# Mutations in a minibinder against a toxin co-regulated pilus biosynthesis protein Q domain protein

The target is a bacterial toxin co-regulated pilus biosynthesis protein Q C-terminal domain-containing protein.

Target sequence: MMRCAAGILVAAALSCPASAEESPIDFVSGPLAGAAARNAKHEEAQASEGSGVVRTDTATFEAGGLFAFVDWSRLPGGYHWRSTDRIGSLTTWLQRALKATGYTVVRGDRTTVNSYLTQYRIISLTGSGDRCGVFDMQRTNHLIQGAVCVPNGGEVPLLAVLQGLSIDNVIGP

Starting binder: MKQFLVMIRNKDTGETIFDSVFADEEKYSSDSDEAIKQIVQEYLDLYKDLGDYEVFVRERDFLNLR

Predicted starting complex, target first:
């Protein structure tokens, strides 16, 4: 049995929103404003027992020489993240994902961005000299992690980028 | 490279711990689904006497980061 959707499938593939354009993660102001989401992925992790689900969305963004990765996980309502130091493990993952042989920590701090408890580090990658701002943001059942990188030792506009991060009803300026 | 993210949720209090495990072929299966099962069982065993917990595991693999 053949459907008449073959031509529509070709047109849908050319304008398909299912990949880069369908992400709840957006930047509405700051240096990444208007950057298209790429490599967008939605995942759900089932509880080992019971019926709970942790939902995760990830995406990457590029504009103006900046690269960003954002990972947003949320627990079922009524649950919350324990405040723990996750930045070291995230930094190690980033180093490996970017295939850097090492890094140095330029600085780190804790702050609040759009009502999210935020921990971050600025690192310099060995070899390339690229710099990344690694961030971990939490509020209630929401955890937002990722990085913003710039080439060749440039200043990372991390807080300006994070101020513009928007996820409907979750975070926003 | 693969990282597994582990979330351990106390069903009574709602508090959830975030942890992570990097892929280590000496300790975990190279098959991701089997590694997840191993990690789930490890964390269930660690918390079994501490309360009513459930465990979630997902892989964080960002192939498109290069």
């Amino acid at each position: 049995m053949m459907r008449c959707a073959a031509g529509i499938l070709v047109a849908a593939a050319l304008s398909c929103p299912a990949s880069a354009e369908e992400s709840p993660i957006d930047f509405v102001s700051g240096p990444l404003a208007g950057a298209a989401a790429r490599n967008a992925k939605h995942e759900e992790a089932q509880a080992s027992e019971g019926s709970g689900v942790v939902r995760t969305d990830t995406a990457t963004f590029e504009a103006g020489g900046l690269f960003a990765f954002v990972d947003w996980s949320r627990l079922p309502g009524g649950y919350h993240w324990r405040s723990t130091d996750r930045i070291g493990s995230l930094t190690t993952w980033l180093q490996r994902a970017l295939k850097a042989t090492g890094y140095t920590v330029v600085r780190g701090d804790r702050t609040t961005v759009n009502s999210y408890l935020t921990q971050y580090r600025i690192i310099s990658l060995t070899g390339s000299g690229d710099r990344c701002g690694v961030f971990d943001m939490q509020r209630t059942n929401h955890l937002i992690q990722g990085a913003v990188c710039v080439p060749n030792g440039g200043e990372v506009p991390l807080l300006a980028v994070l101020q513009g991060l928007s996820i409907d009803n979750v975070i926003g300026p | 490279m693969k990282q597994f993210l582990v979330m351990i949720r106390n069903k009574d209090t709602g508090e959830t711990i975030f942890d992570s495990v990097f892929a280590d072929e000496e300790k975990y299966s190279s098959d991701s689904d089997e590694a997840i099962k191993q990690i789930v069982q490890e964390y269930l065993d660690l918390y079994k006497d501490l309360g009513d917990y459930e465990v979630f595991v997902r892989e964080r693999d960002f192939l498109n980061l290069r």

All structures and effects on binding described here are computed, and would have to be checked by experiment.

## Leu63Phe

Binder Leu63 lies in a loop and has no persistent contact with the target. The Leu63Phe design is level with the starting binder by the score, and the mutation is not kept. The new ring reaches target Phe69, but binder Leu65 loses its contact with target Trp93, so the gain and loss may cancel.

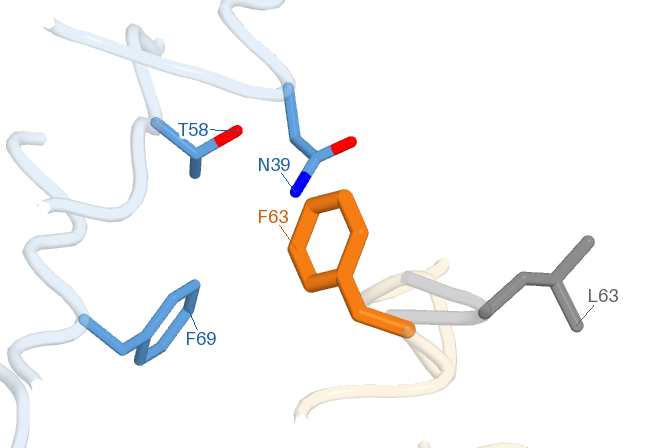
Leu63Phe near target Asn39, Thr58 and Phe69, with the old side chain in gray, the new one in orange and target residues in blue. These views use one predicted model apiece and draw its polar contacts as dashes; the description keeps to bonds found in a majority of the models.

## Thr16Val

Thr16, in the binder's second strand, rests against target Leu75 and Trp81 and forms backbone hydrogen bonds with His80 and Arg82. Thr16Val is predicted to improve binding and becomes the running best. Valine retains these contacts and adds target Tyr79, while binder Asp61 gains a salt bridge to target Lys41. Exchanging a hydroxyl for a methyl preserves the branched shape that favors strands and probably suits the largely nonpolar surroundings.

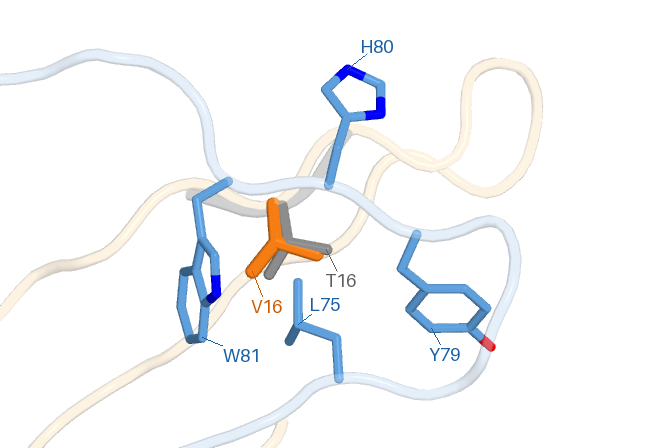
Thr16Val beside target Leu75, Tyr79, His80 and Trp81.

## Val16Phe

Binder Val16 now touches target Leu75, Tyr79 and Trp81. Enlarging it with Val16Phe is predicted to destabilize the complex severely. The binder adopts a different pose, in which Phe16 meets target Ser51 and Tyr79 and lacks the backbone bonds to His80 and Arg82. The ring is probably too large for the space valine occupies.

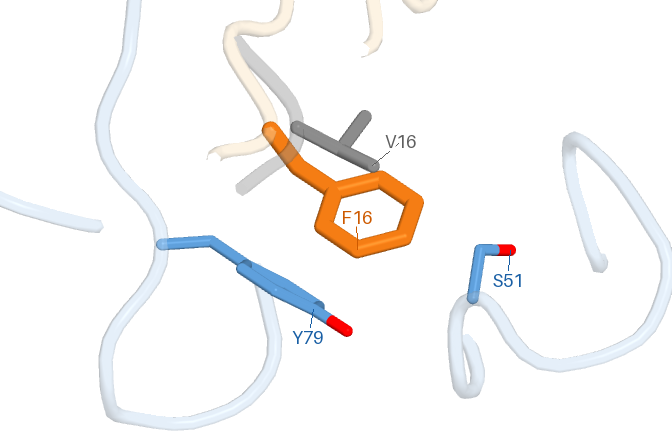
Val16Phe near target Ser51 and Tyr79, with the previous binder overlaid on the new pose.

## Val16Gln

Val16Gln replaces the same valine, with its nonpolar contacts, by a longer polar residue. Predicted binding is about unchanged, and the running best keeps valine. The pose again differs: Gln16 touches target Ser51 and Tyr79 and hydrogen-bonds to the backbone of Gly50 and Gly52. These bonds may compensate for the lost strand pairing.

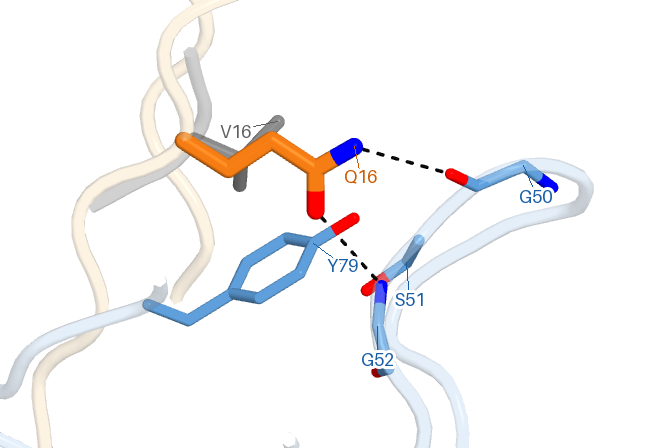
Val16Gln near target Gly50, Ser51, Gly52 and Tyr79, with the previous binder overlaid on the new pose.

## Met7Ile

Met7, in the binder's first strand, lies against target Val54 and Trp81. The Met7Ile design underperforms by a wide margin in silico. Isoleucine touches the same two residues, but binder Gly14 loses its backbone bond to target His80, and binder Ile17 loses contact with target Arg82. A branched side chain in place of flexible methionine may disturb the seating of the neighboring strand.

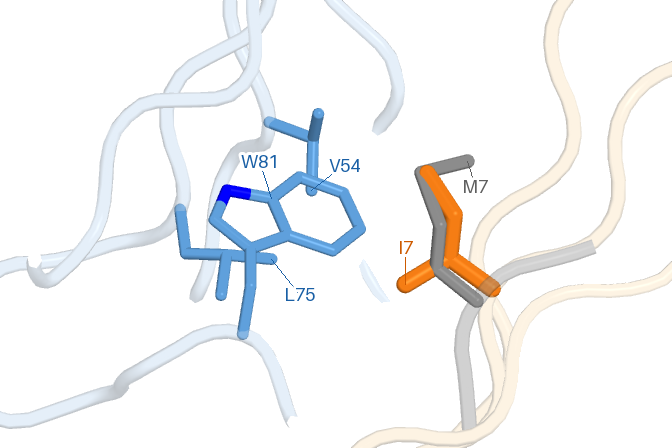
Met7Ile beside target Val54, Leu75 and Trp81.

## Val55Ala

In the binder's third strand, Val55 hydrogen-bonds through its backbone to target Ser48. Val55Ala is predicted to impair binding. The bonds to Ser48 persist, so the contacts do not explain the result. Alanine's smaller size and lower strand propensity may weaken the binder's own fold.

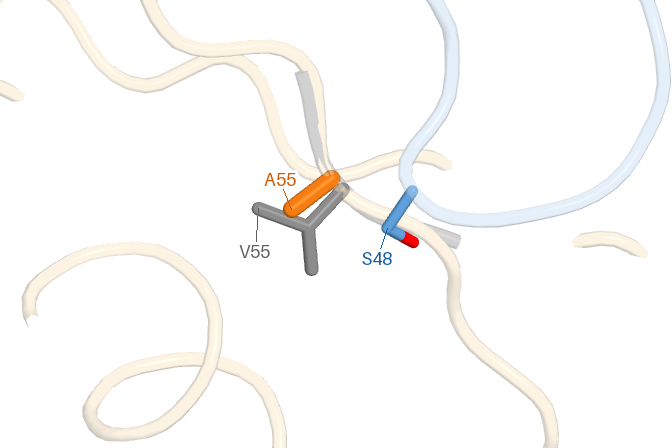
Val55Ala next to target Ser48.

## Met1Gln

The binder's terminal Met1 only grazes target Arg96. With Met1Gln, the design is about as likely to bind as the running best, by the model, and methionine stays. Glutamine forms a hydrogen bond to Arg96, which may be worth little at a chain end where water competes for it.

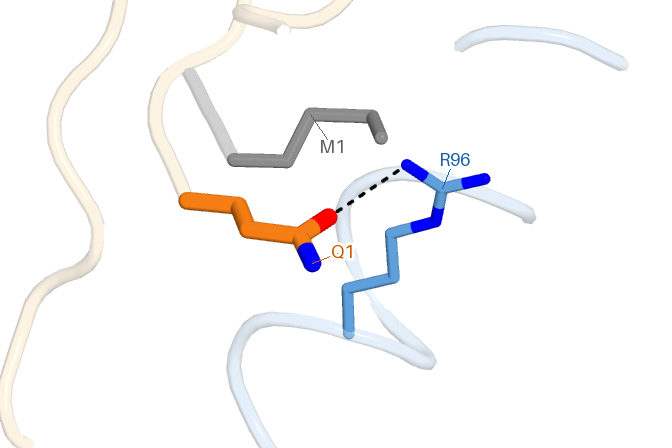
Met1Gln next to target Arg96.

## Arg58Lys

Binder Arg58, in the third strand, forms a salt bridge with target Asp71 and hydrogen bonds with Thr56 and Ser73. Arg58Lys is inferior by the score. Lysine still touches Thr56 but makes none of these polar interactions. Positive charge alone appears insufficient, probably because arginine's longer reach and broad guanidinium group let it engage several partners at once.

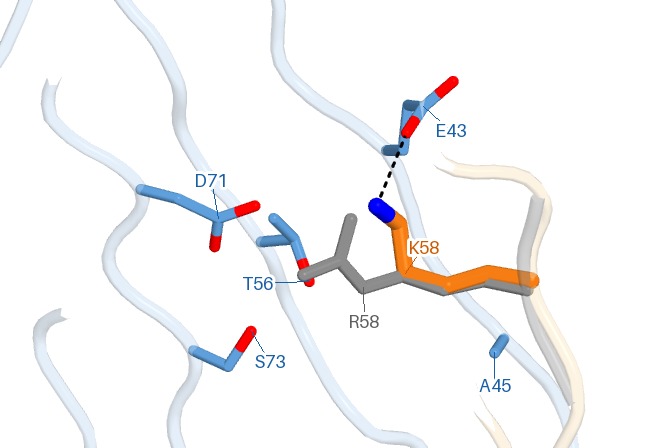
Arg58Lys among target Glu43, Ala45, Thr56, Asp71 and Ser73.

## Leu65Arg

Leu65, in the binder's C-terminal loop, sits among target Phe67, Phe69, Trp93, Ala97 and Leu98. Leu65Arg is predicted to destabilize the complex. Arginine retains only the Phe67 contact, which suggests that this hydrophobic patch accommodates a charged group poorly.

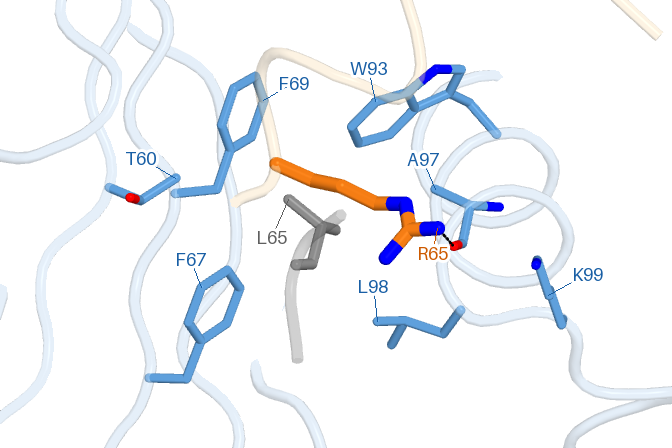
Leu65Arg with nearby target residues, including Phe67, Phe69, Trp93, Ala97 and Leu98.

## Leu65Gln

Leu65Gln substitutes a neutral amide for the leucine in that same patch. This design is far less likely to bind, by the model. Gln65 merely brushes target Asn39, and binder Phe62 loses contact with target Arg96. Both mutations at position 65 point to a need for a nonpolar side chain.

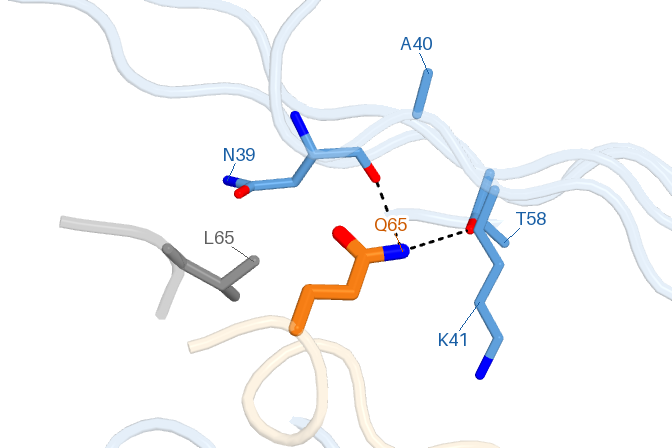
Leu65Gln near target Asn39, Ala40, Lys41 and Thr58, with the previous binder overlaid on the new pose.

## Tyr53Asn

Binder Tyr53, in the third strand, makes marginal contact with target Glu49. Tyr53Asn is predicted to impair binding greatly. Asn53 has no lasting target contact, binder Asp61 loses its salt bridge to target Lys41, and binder Phe62 leaves target Arg96 and Ala97. These losses elsewhere suggest that tyrosine supports the binder's structure and thereby positions other interface residues.

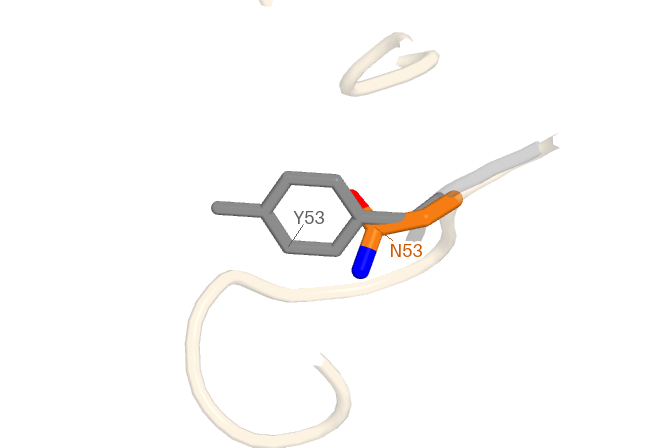
Tyr53Asn, with no target residue close enough to be drawn.

## Glu59Gln

Further along that strand, binder Glu59 lightly touches target Glu43. Glu59Gln underperforms the running best in silico. Glutamine makes the same faint contact, leaving the result unexplained by the interface. Removing a charge near another acid might seem helpful, but Glu59 may have a role within the binder.

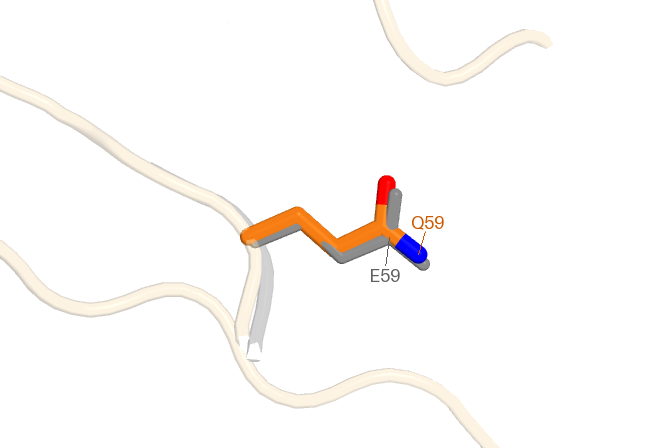
Glu59Gln, with no target residue near enough to appear.

## Gln3Thr

Gln3, in the binder's first strand, rests on target Trp93. Gln3Thr is predicted to stabilize the complex and joins Thr16Val in the running best. Threonine keeps the Trp93 contact, while binder Phe22 gains one with target Ser89 and binder Phe62 loses its own with Trp93. Threonine's compact shape and preference for strands may help this edge of the interface settle.

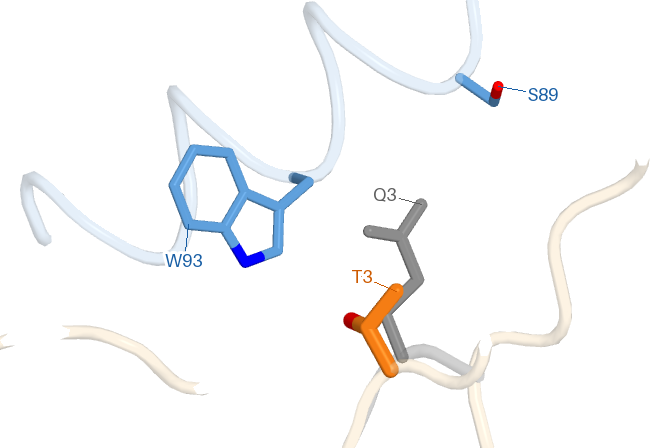
Gln3Thr beside target Ser89 and Trp93.

## Arg58Thr

In the new running best, binder Arg58 still links target Thr56, Asp71 and Ser73. Arg58Thr makes binding less likely, by the model. The pose changes, and Thr58 only skims target Gln46 and Ala47. As with lysine, loss of arginine's polar network is the likely cause.

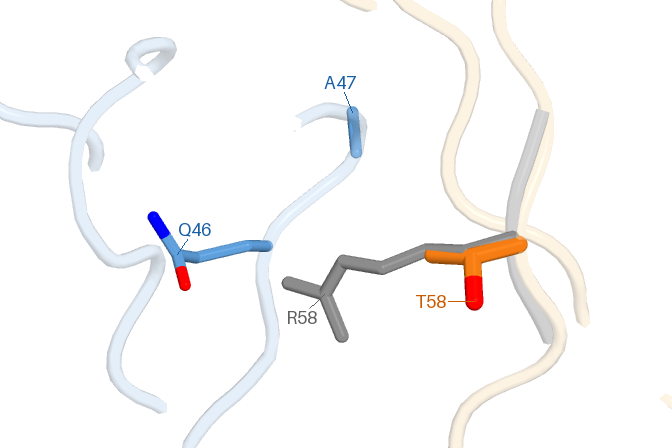
Arg58Thr near target Gln46 and Ala47, with the previous binder overlaid on the new pose.

## Met7Ile with Thr3 present

Met7Ile is now applied to the binder carrying Thr3, where Met7 still contacts target Val54 and Trp81. The design is inferior by the score. This time the binder sits differently, with Ile7 against target Ala47. The results in both backgrounds suggest that the unbranched methionine fits this site better.

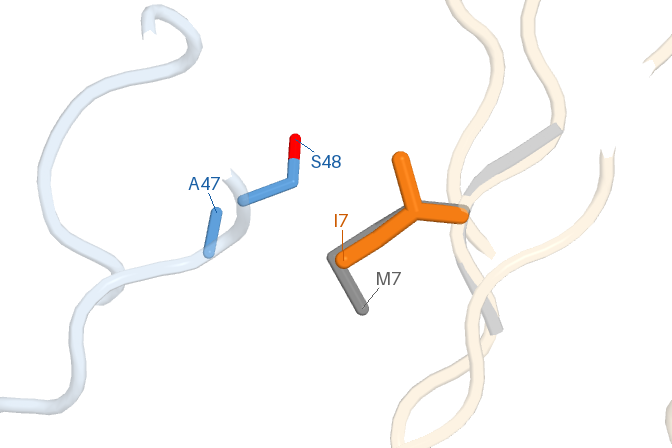
Met7Ile near target Ala47 and Ser48, with the previous binder overlaid on the new pose.

## Phe18Gln

Phe18, in the binder's second strand, contacts target Trp81, Arg86 and Leu143. Phe18Gln outperforms the running best in silico and is kept. Glutamine gives up Trp81 and Leu143, stays against Arg86 and forms a hydrogen bond with target Gln145. This partly polar site may suit an amide better than an aromatic ring.

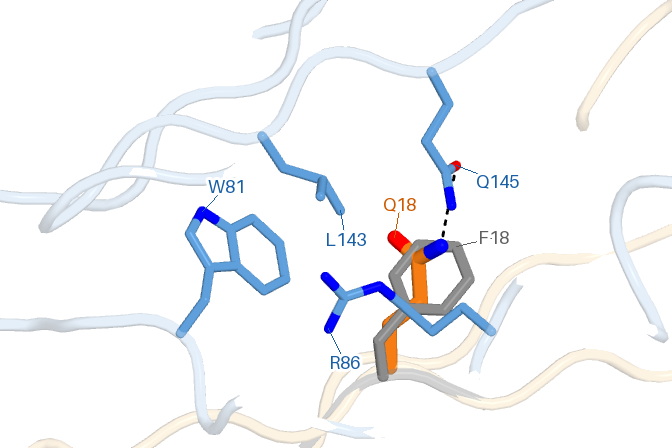
Phe18Gln among target Trp81, Arg86, Leu143 and Gln145.

## Gln3Thr, Thr16Val and Phe18Gln together

The best design overall carries Gln3Thr, Thr16Val and Phe18Gln. It is far superior to the starting binder by the score, and its interface is predicted with confidence.

Final binder: MKTFLVMIRNKDTGEVIQDSVFADEEKYSSDSDEAIKQIVQEYLDLYKDLGDYEVFVRERDFLNLR

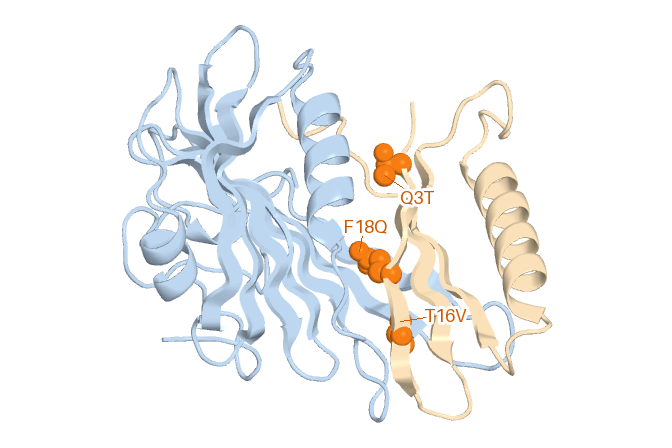
The whole final complex, with the target in pale blue, the binder in pale orange and the side chains that differ from the start as orange spheres.

## What the target wants from a binder

The predictions favor a binder whose strands pair with two target loops: binder Gly14 and Val16 with target His80 and Arg82, and binder Val55 with target Ser48. In this pose, position 16 does best with a small, branched, nonpolar residue, and position 7 with flexible methionine against target Val54 and Trp81. Position 65 favors leucine for the hydrophobic patch around target Phe67, Phe69 and Trp93, and position 3 favors threonine beside Trp93. Binder Phe22, Phe56 and Arg60 also make broad contacts, although no mutation tests them.

Among polar interactions, the predictions favor arginine at position 58 for target Thr56, Asp71 and Ser73, and glutamine at position 18 for target Gln145. They disfavor a bulky ring at 16, isoleucine at 7, shorter replacements at 58 and polar residues at 65. They also favor retaining binder Tyr53, Val55 and Glu59, whose side chains scarcely meet the target but whose tested replacements all impair predicted binding.